# Swapping residues in a nanobody against a bacterial phosphatase domain protein

The target is a bacterial phosphotyrosine protein phosphatase I domain-containing protein.

Target sequence: MTKVLFLCSKNKLRSPTAESIFSNVEGWEVYSAGISNDAEVHVSLEDIEWADYIFVMEKAHKKKLSSKFASAINSQPVISLDIPDSYEYMNKELIKMLKDKVPSLVR

Starting nanobody, numbered sequentially rather than by an antibody scheme: QLQLVESGGGLVQAGGSLRLSCTASGSTYTMGWFRQGPGKEREFVAVIFGSDGSTYYVDSVKGRFTISRDNAKNTLYLQMNSLKSEDTAVYYCAADSSPRDRIFPYWGKGTRVTVSS

Structure prediction before any mutation:
Amino acid sequence: MTKVLFLCSKNKLRSPTAESIFSNVEGWEVYSAGISNDAEVHVSLEDIEWADYIFVMEKAHKKKLSSKFASAINSQPVISLDIPDSYEYMNKELIKMLKDKVPSLVR
Amino acid sequence: QLQLVESGGGLVQAGGSLRLSCTASGSTYTMGWFRQGPGKEREFVAVIFGSDGSTYYVDSVKGRFTISRDNAKNTLYLQMNSLKSEDTAVYYCAADSSPRDRIFPYWGKGTRVTVSS
């Protein structure tokens, strides 16, 4: 099982959309969380250590994650998808961007 | 484990209204409605988040549909107004039971809505 973690700031719009659409991919185990302390599900050290791939939505998220969890990020890639915070949950354009960007990045 | 039972579907004329209900057998956190029209994949309709009660809708139903919940009755609602033929679908209730559950592990069997002209 390839363990894929999706992160955005609050875990309400972008990362839960990613979790929803990739949850049925054969061979993947998918989870989402938020980097902000007030997120729906706040990301934990255990989540970072669990993941084989970590996707964030913006480069600023990557920097914030690295500063908070540097010791837990060893060899797993942390990849910014560069998806702006302008989409509601399950928005069709957001879904298309995720489907276009994510599968080719998971090996 | 968590069971979701939808009701309130039926046949309605275009322009009409229906109210769907979904009763949960236990605690729920975030809940939503999805639908599957004839020959189509299942699509998102509306969500109500457990953390703060915020709601989001697919664009095609904004201003016409309202998601709400009654926590005392463990019941989710979808008020559907100004119904159109393209709203014809089986409507599914979906839920998680805690903030750390995956989205969405629990699904109802669905209730059919048919909008006739």

All the structures here are computed, as is every verdict on whether a swap strengthens, weakens or maintains binding; none is measured.

1. I103->W decreases predicted affinity. The nanobody's I103 rests against target P16 and makes a backbone hydrogen bond to target E19. With tryptophan there is no reliable model of the complex, perhaps because the indole is too bulky for this spot.

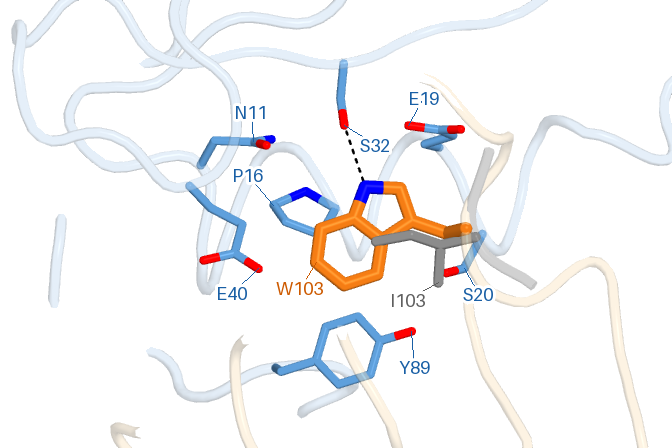
I103->W, with the old side chain gray, the new one orange, and target residues including P16, E19 and Y89 blue. In every panel, a dashed line is a polar contact in that particular model; a bond that most other predictions lack is treated as absent in the text.

2. Y29->A leaves predicted affinity about the same. The tyrosine only grazes target E40, and alanine makes no lasting contact. Nanobody T30 also loses its hydrogen bond to E40, apparently at little cost. The starting sequence remains the working design.

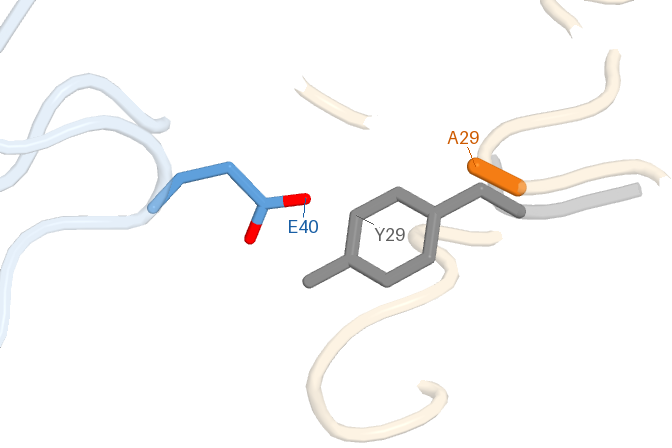
Y29->A beside target E40.

3. With S54->D, predicted affinity is essentially unchanged. A hydrogen bond to target K12 becomes a salt bridge with some packing. Nanobody D52 already pairs with that lysine, so a second carboxylate may add little. The swap is not kept.

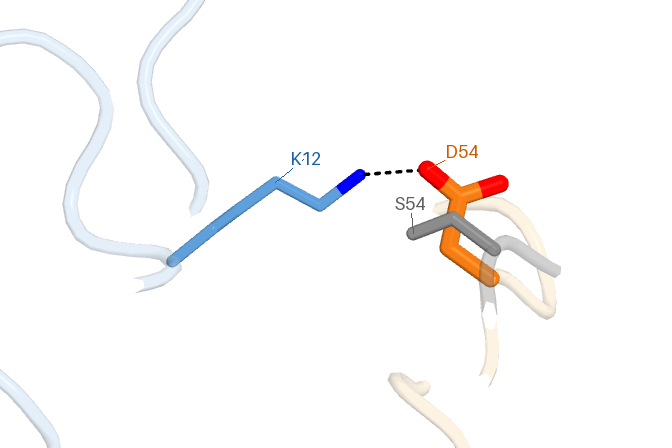
S54->D beside target K12.

4. Predicted affinity falls with S54->D/R102->Y. The mutant cannot be placed on the target with confidence. Since S54->D alone is neutral, suspicion rests on replacing nanobody R102, which hydrogen bonds to the backbone of target V30.

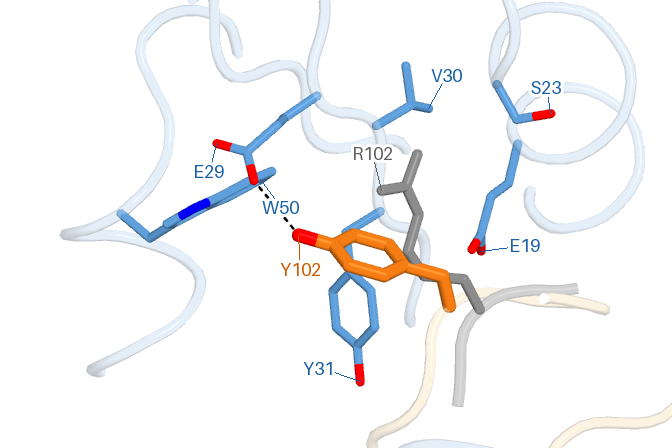
R102->Y near target E29, V30 and Y31.

5. R100->L lowers predicted affinity. The arginine forms a salt bridge with target D47 and a backbone hydrogen bond to target Y31. Leucine yields no dependable pose, suggesting that a hydrophobic side chain cannot stand in for the positive charge.

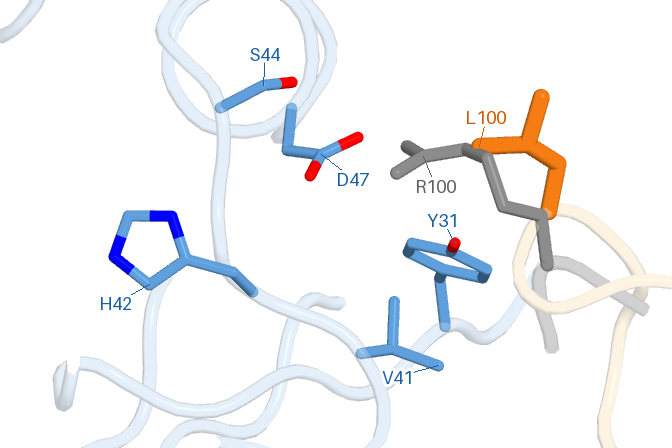
R100->L near target Y31, V41 and D47.

6. R100->M also decreases predicted affinity. Methionine is unbranched and closer to arginine in shape, yet the binding mode is again uncertain. That points to charge near target D47 more than to shape.

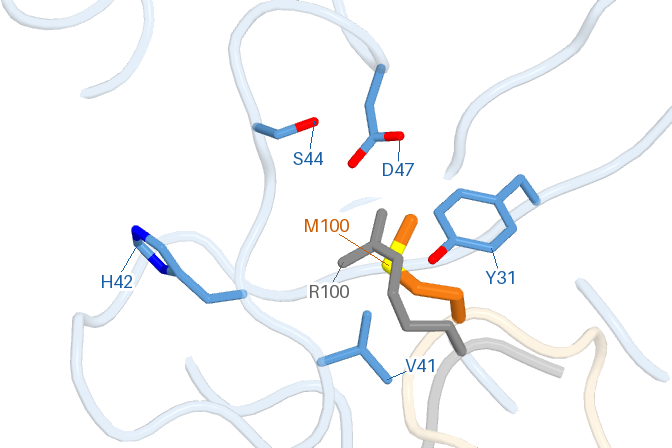
R100->M near target Y31, H42 and D47.

7. F49->I makes no appreciable difference to predicted affinity. The phenyl ring lies against target K12, E40 and Y89, whereas isoleucine just brushes E40. The contacts do not explain why losing that packing costs so little. The working design keeps F49.

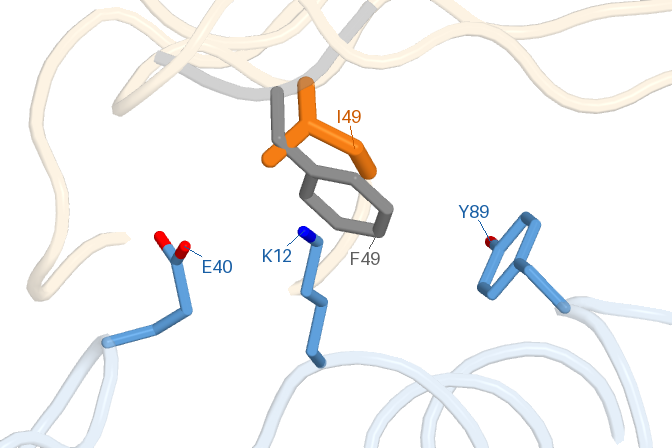
F49->I among target K12, E40 and Y89.

8. Predicted affinity increases with F49->W. The indole keeps the contacts with target K12, E40 and Y89 and also reaches P16, so it probably fills this site more completely. Nearby, nanobody I103 gains contact with target Y89, while nanobody Y56 comes away from target E88. This mutant becomes the working design.

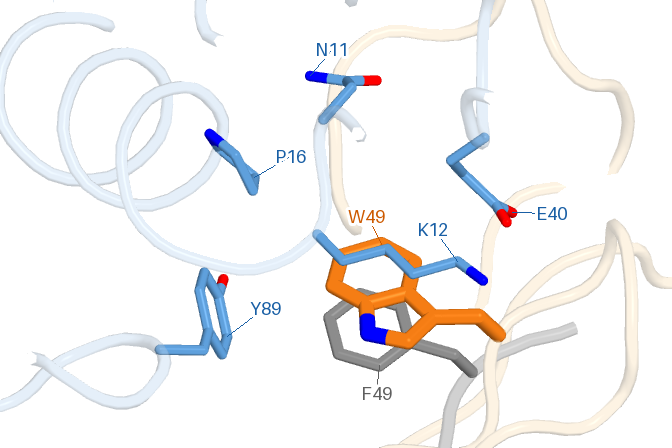
F49->W among target K12, P16, E40 and Y89.

9. R100->M, now alongside W49, decreases predicted affinity. Here the arginine touches target V41 and hydrogen bonds to the backbone of target H42, besides engaging Y31 and D47. Methionine again gives no trustworthy pose, so the extra packing at 49 does not seem to compensate.

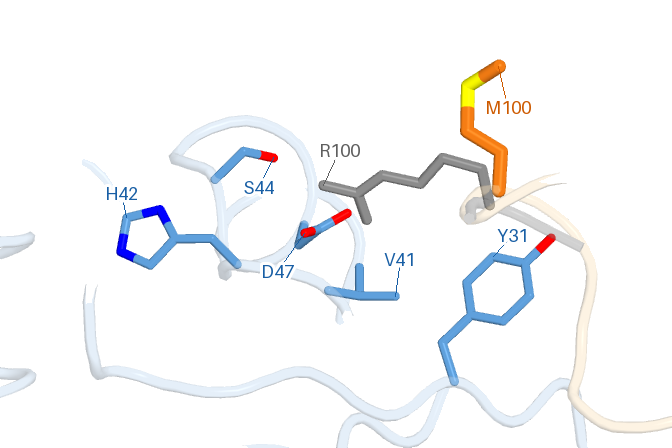
R100->M near target Y31, V41, H42 and D47.

10. R100->N/I103->W brings a large decrease in predicted affinity. The pair removes the charge facing target D47 and enlarges a side chain lying against target E19, S20 and Y89. No convincing complex results, and either swap could contribute.

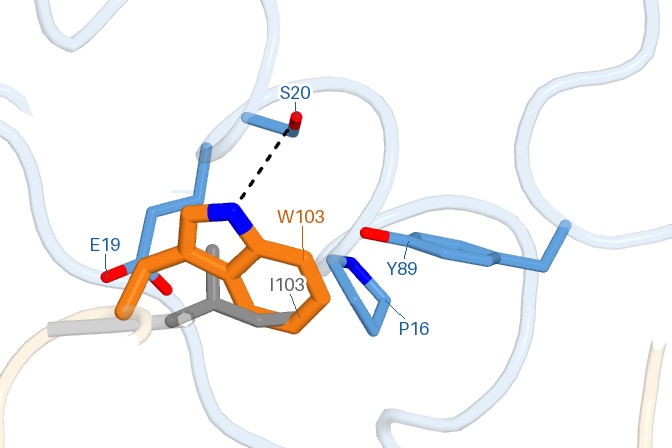
I103->W near target P16, E19, S20 and Y89.

11. Predicted affinity holds roughly steady with W49->F/P99->G. The smaller ring loses target P16 and Y89. Glycine makes a backbone hydrogen bond to target Y31 where proline only skimmed target V41, and nanobody Y29 settles onto target E40. Gains and losses may cancel, and neither swap is carried forward.

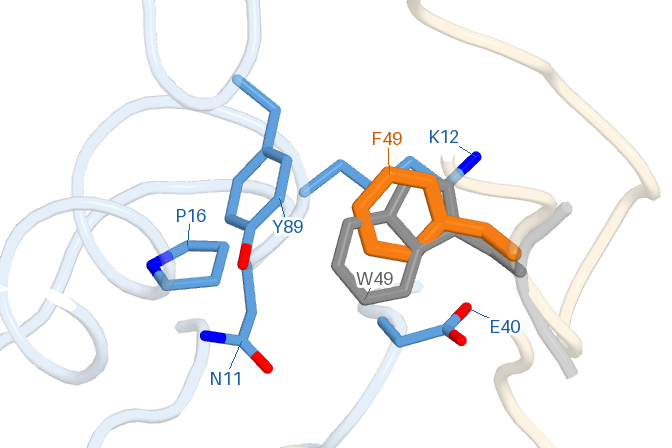
W49->F among target K12, P16, E40 and Y89.

12. With W49->Y/R100->Q, predicted affinity drops sharply. The nanobody gives up both the indole that reaches target P16 and the charge that pairs with target D47, and its placement becomes uncertain. Earlier neutral replacements at 100 make glutamine a likely culprit, but tyrosine's share cannot be separated.

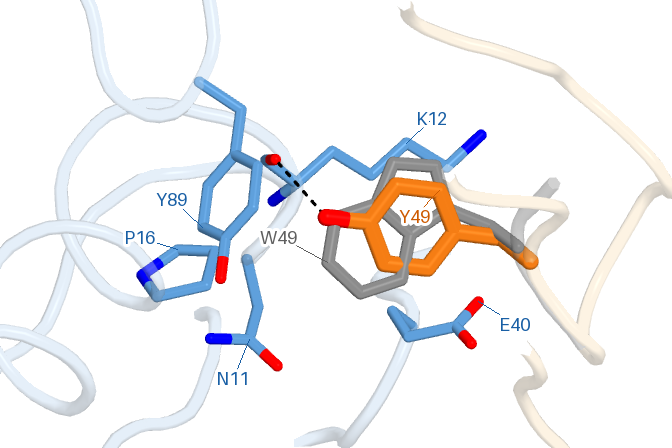
W49->Y among target K12, P16, E40 and Y89.

13. Y29->E greatly decreases predicted affinity. The tyrosine makes only glancing contact with target E40, and the mutant has no reliable pose. Because alanine was tolerated here in the starting design, repulsion between the new carboxylate and E40 is a likelier cause than loss of the ring.

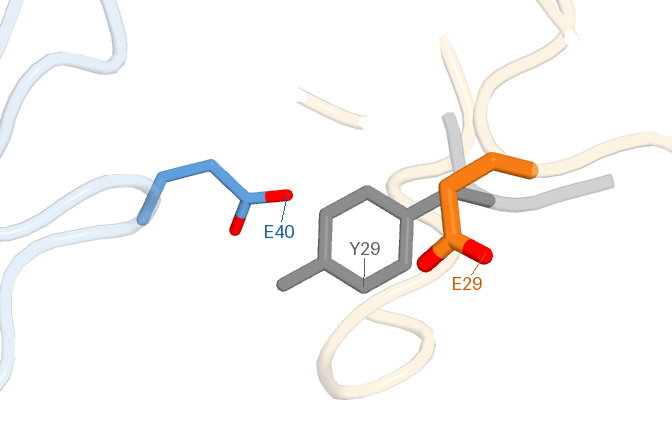
Y29->E beside target E40.

14. D96->R produces a large increase in predicted affinity. The aspartate has no stable partner on the target, whereas arginine forms a salt bridge with target E40. Reversing the charge plausibly relieves a repulsion as well as adding an attraction. Nanobody Y29 now lies against E40 and hydrogen bonds to its backbone, and nanobody P99 gains a backbone hydrogen bond to target Y31, although R100 loses its bond to target H42. The working design now carries W49 and R96.

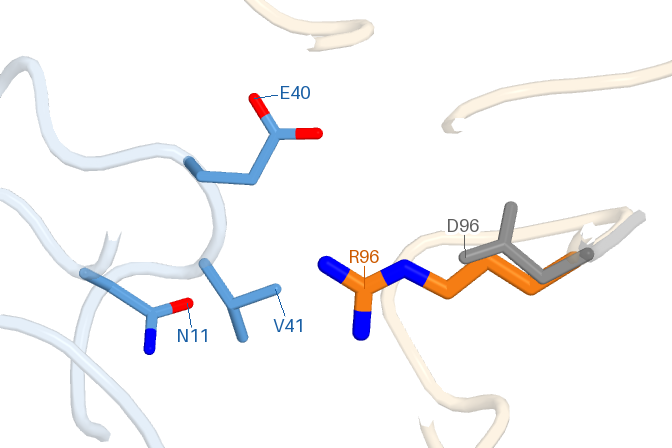
D96->R near target N11, E40 and V41.

15. Predicted affinity goes down with G50->L. The glycine makes a backbone hydrogen bond to target E40, which leucine does not keep, and nanobody T30 and S51 lose contacts with E40 too. The branched, nonpolar side chain may disturb the polar network around that glutamate. New contacts at nanobody R100 evidently do not make up for it.

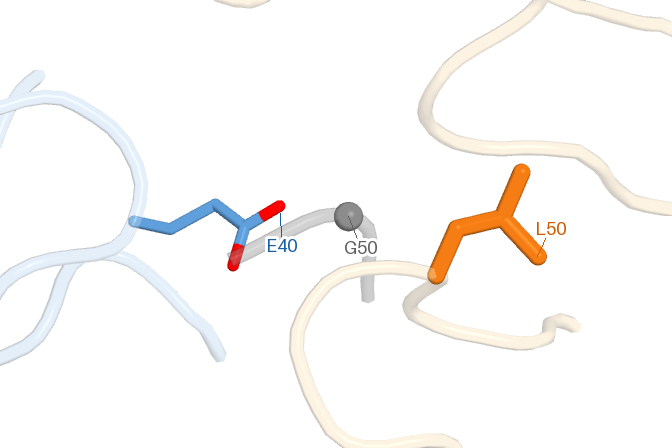
G50->L beside target E40.

16. W49->F/I103->R decreases predicted affinity steeply. Position 49 loses target P16 and Y89, and nanobody R96 loses its salt bridge to target E40. The new arginine lies against target P16 and E19 and retains the backbone hydrogen bond, but forms no salt bridge. Its charge may be poorly compensated, though the two swaps are not separated.

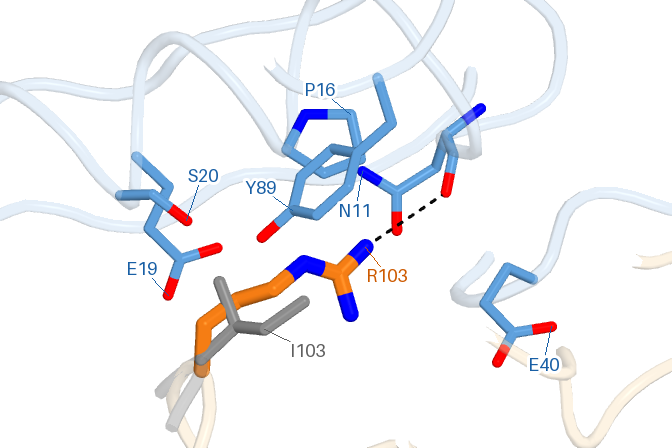
I103->R near target P16, E19, E40 and Y89.

17. With G50->R/R100->K, predicted affinity increases. R50 preserves the backbone hydrogen bond to target E40, so this position can take a large side chain. K100 only brushes target Y31, without arginine's salt bridge to target D47, and the bridge from nanobody R96 to E40 disappears too. Nanobody S54 loses its hydrogen bond to target K12. On the other side of the ledger, nanobody I103 gains target P16, and nanobody D59 no longer sits close to the like charge of target E88. These contacts do not readily explain the gain. Extra positive charge facing an acidic surface may help, but neither swap can be credited alone. Both enter the working design.

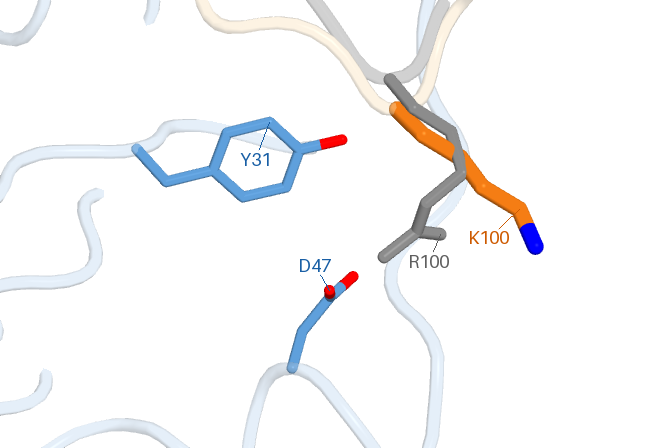
R100->K near target Y31 and D47.

18. W49->F/I103->R, on this new background, causes a large fall in predicted affinity. W49 and I103 both touch target P16 and Y89, and neither replacement does. The arginine lies along target E19 and S23, again without a salt bridge. Losing that shared hydrophobic packing is a plausible cause.

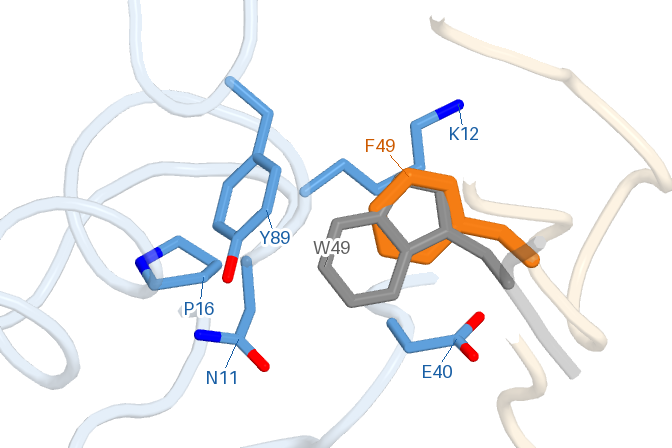
W49->F among target N11, K12, P16, E40 and Y89.

19. Predicted affinity decreases with W49->F/R50->G. Glycine keeps the backbone hydrogen bond to target E40, but phenylalanine again falls short of target P16 and Y89, even as nanobody F104 picks up Y89. The smaller ring, the lost charge or both could be responsible, and the working design stands.

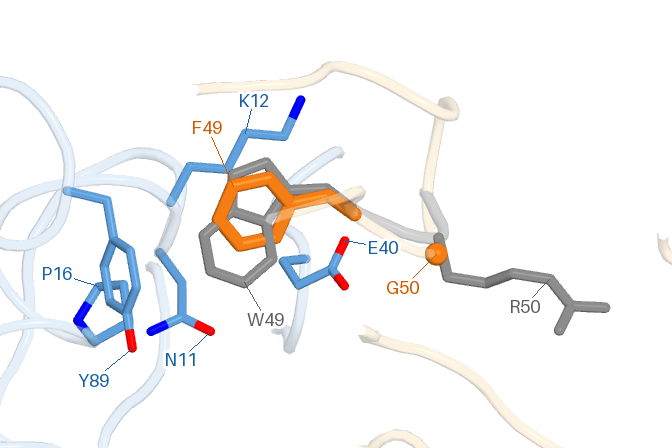
W49->F/R50->G near target K12, P16, E40 and Y89.

The best design overall is mutant 17, which carries F49->W/G50->R/D96->R/R100->K. Its predicted affinity is far higher than that of the starting nanobody, and its interface is modelled with confidence.

Final sequence: QLQLVESGGGLVQAGGSLRLSCTASGSTYTMGWFRQGPGKEREFVAVIWRSDGSTYYVDSVKGRFTISRDNAKNTLYLQMNSLKSEDTAVYYCAARSSPKDRIFPYWGKGTRVTVSS

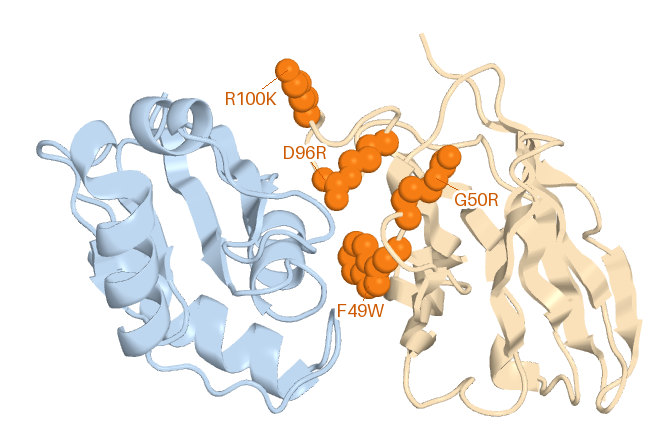
The whole final complex, with the target pale blue, the nanobody pale orange and the side chains that differ from the start as orange spheres.

The predictions favor a binder that covers target P16 and Y89 with hydrophobic side chains and surrounds target E40 with hydrogen bonds. Tryptophan is the best residue tried at nanobody position 49, and isoleucine at 103 shares the same patch while making a backbone hydrogen bond to target E19. Nanobody Y29, T30, R50 and S51 hold E40. Around this core, nanobody F44 and V47 cover target Y89, nanobody Y56 rests on target L13 and E88, and nanobody D52 and K62 pair with target K12 and E88, respectively, though none of these five positions is varied.

The predictions also favor positive charge at particular nanobody positions: arginine at 96, a basic residue at 100, and arginine at 50 when paired with lysine at 100. Since the best design shows no salt bridge from any of them, overall charge complementarity may matter more than a specific ion pair. The things to avoid are an acid at 29 or 96, leucine at 50, a neutral residue at 100, tryptophan at 103, and probably tyrosine at 102. Arginine at 103 is also disfavored, at least together with phenylalanine at 49.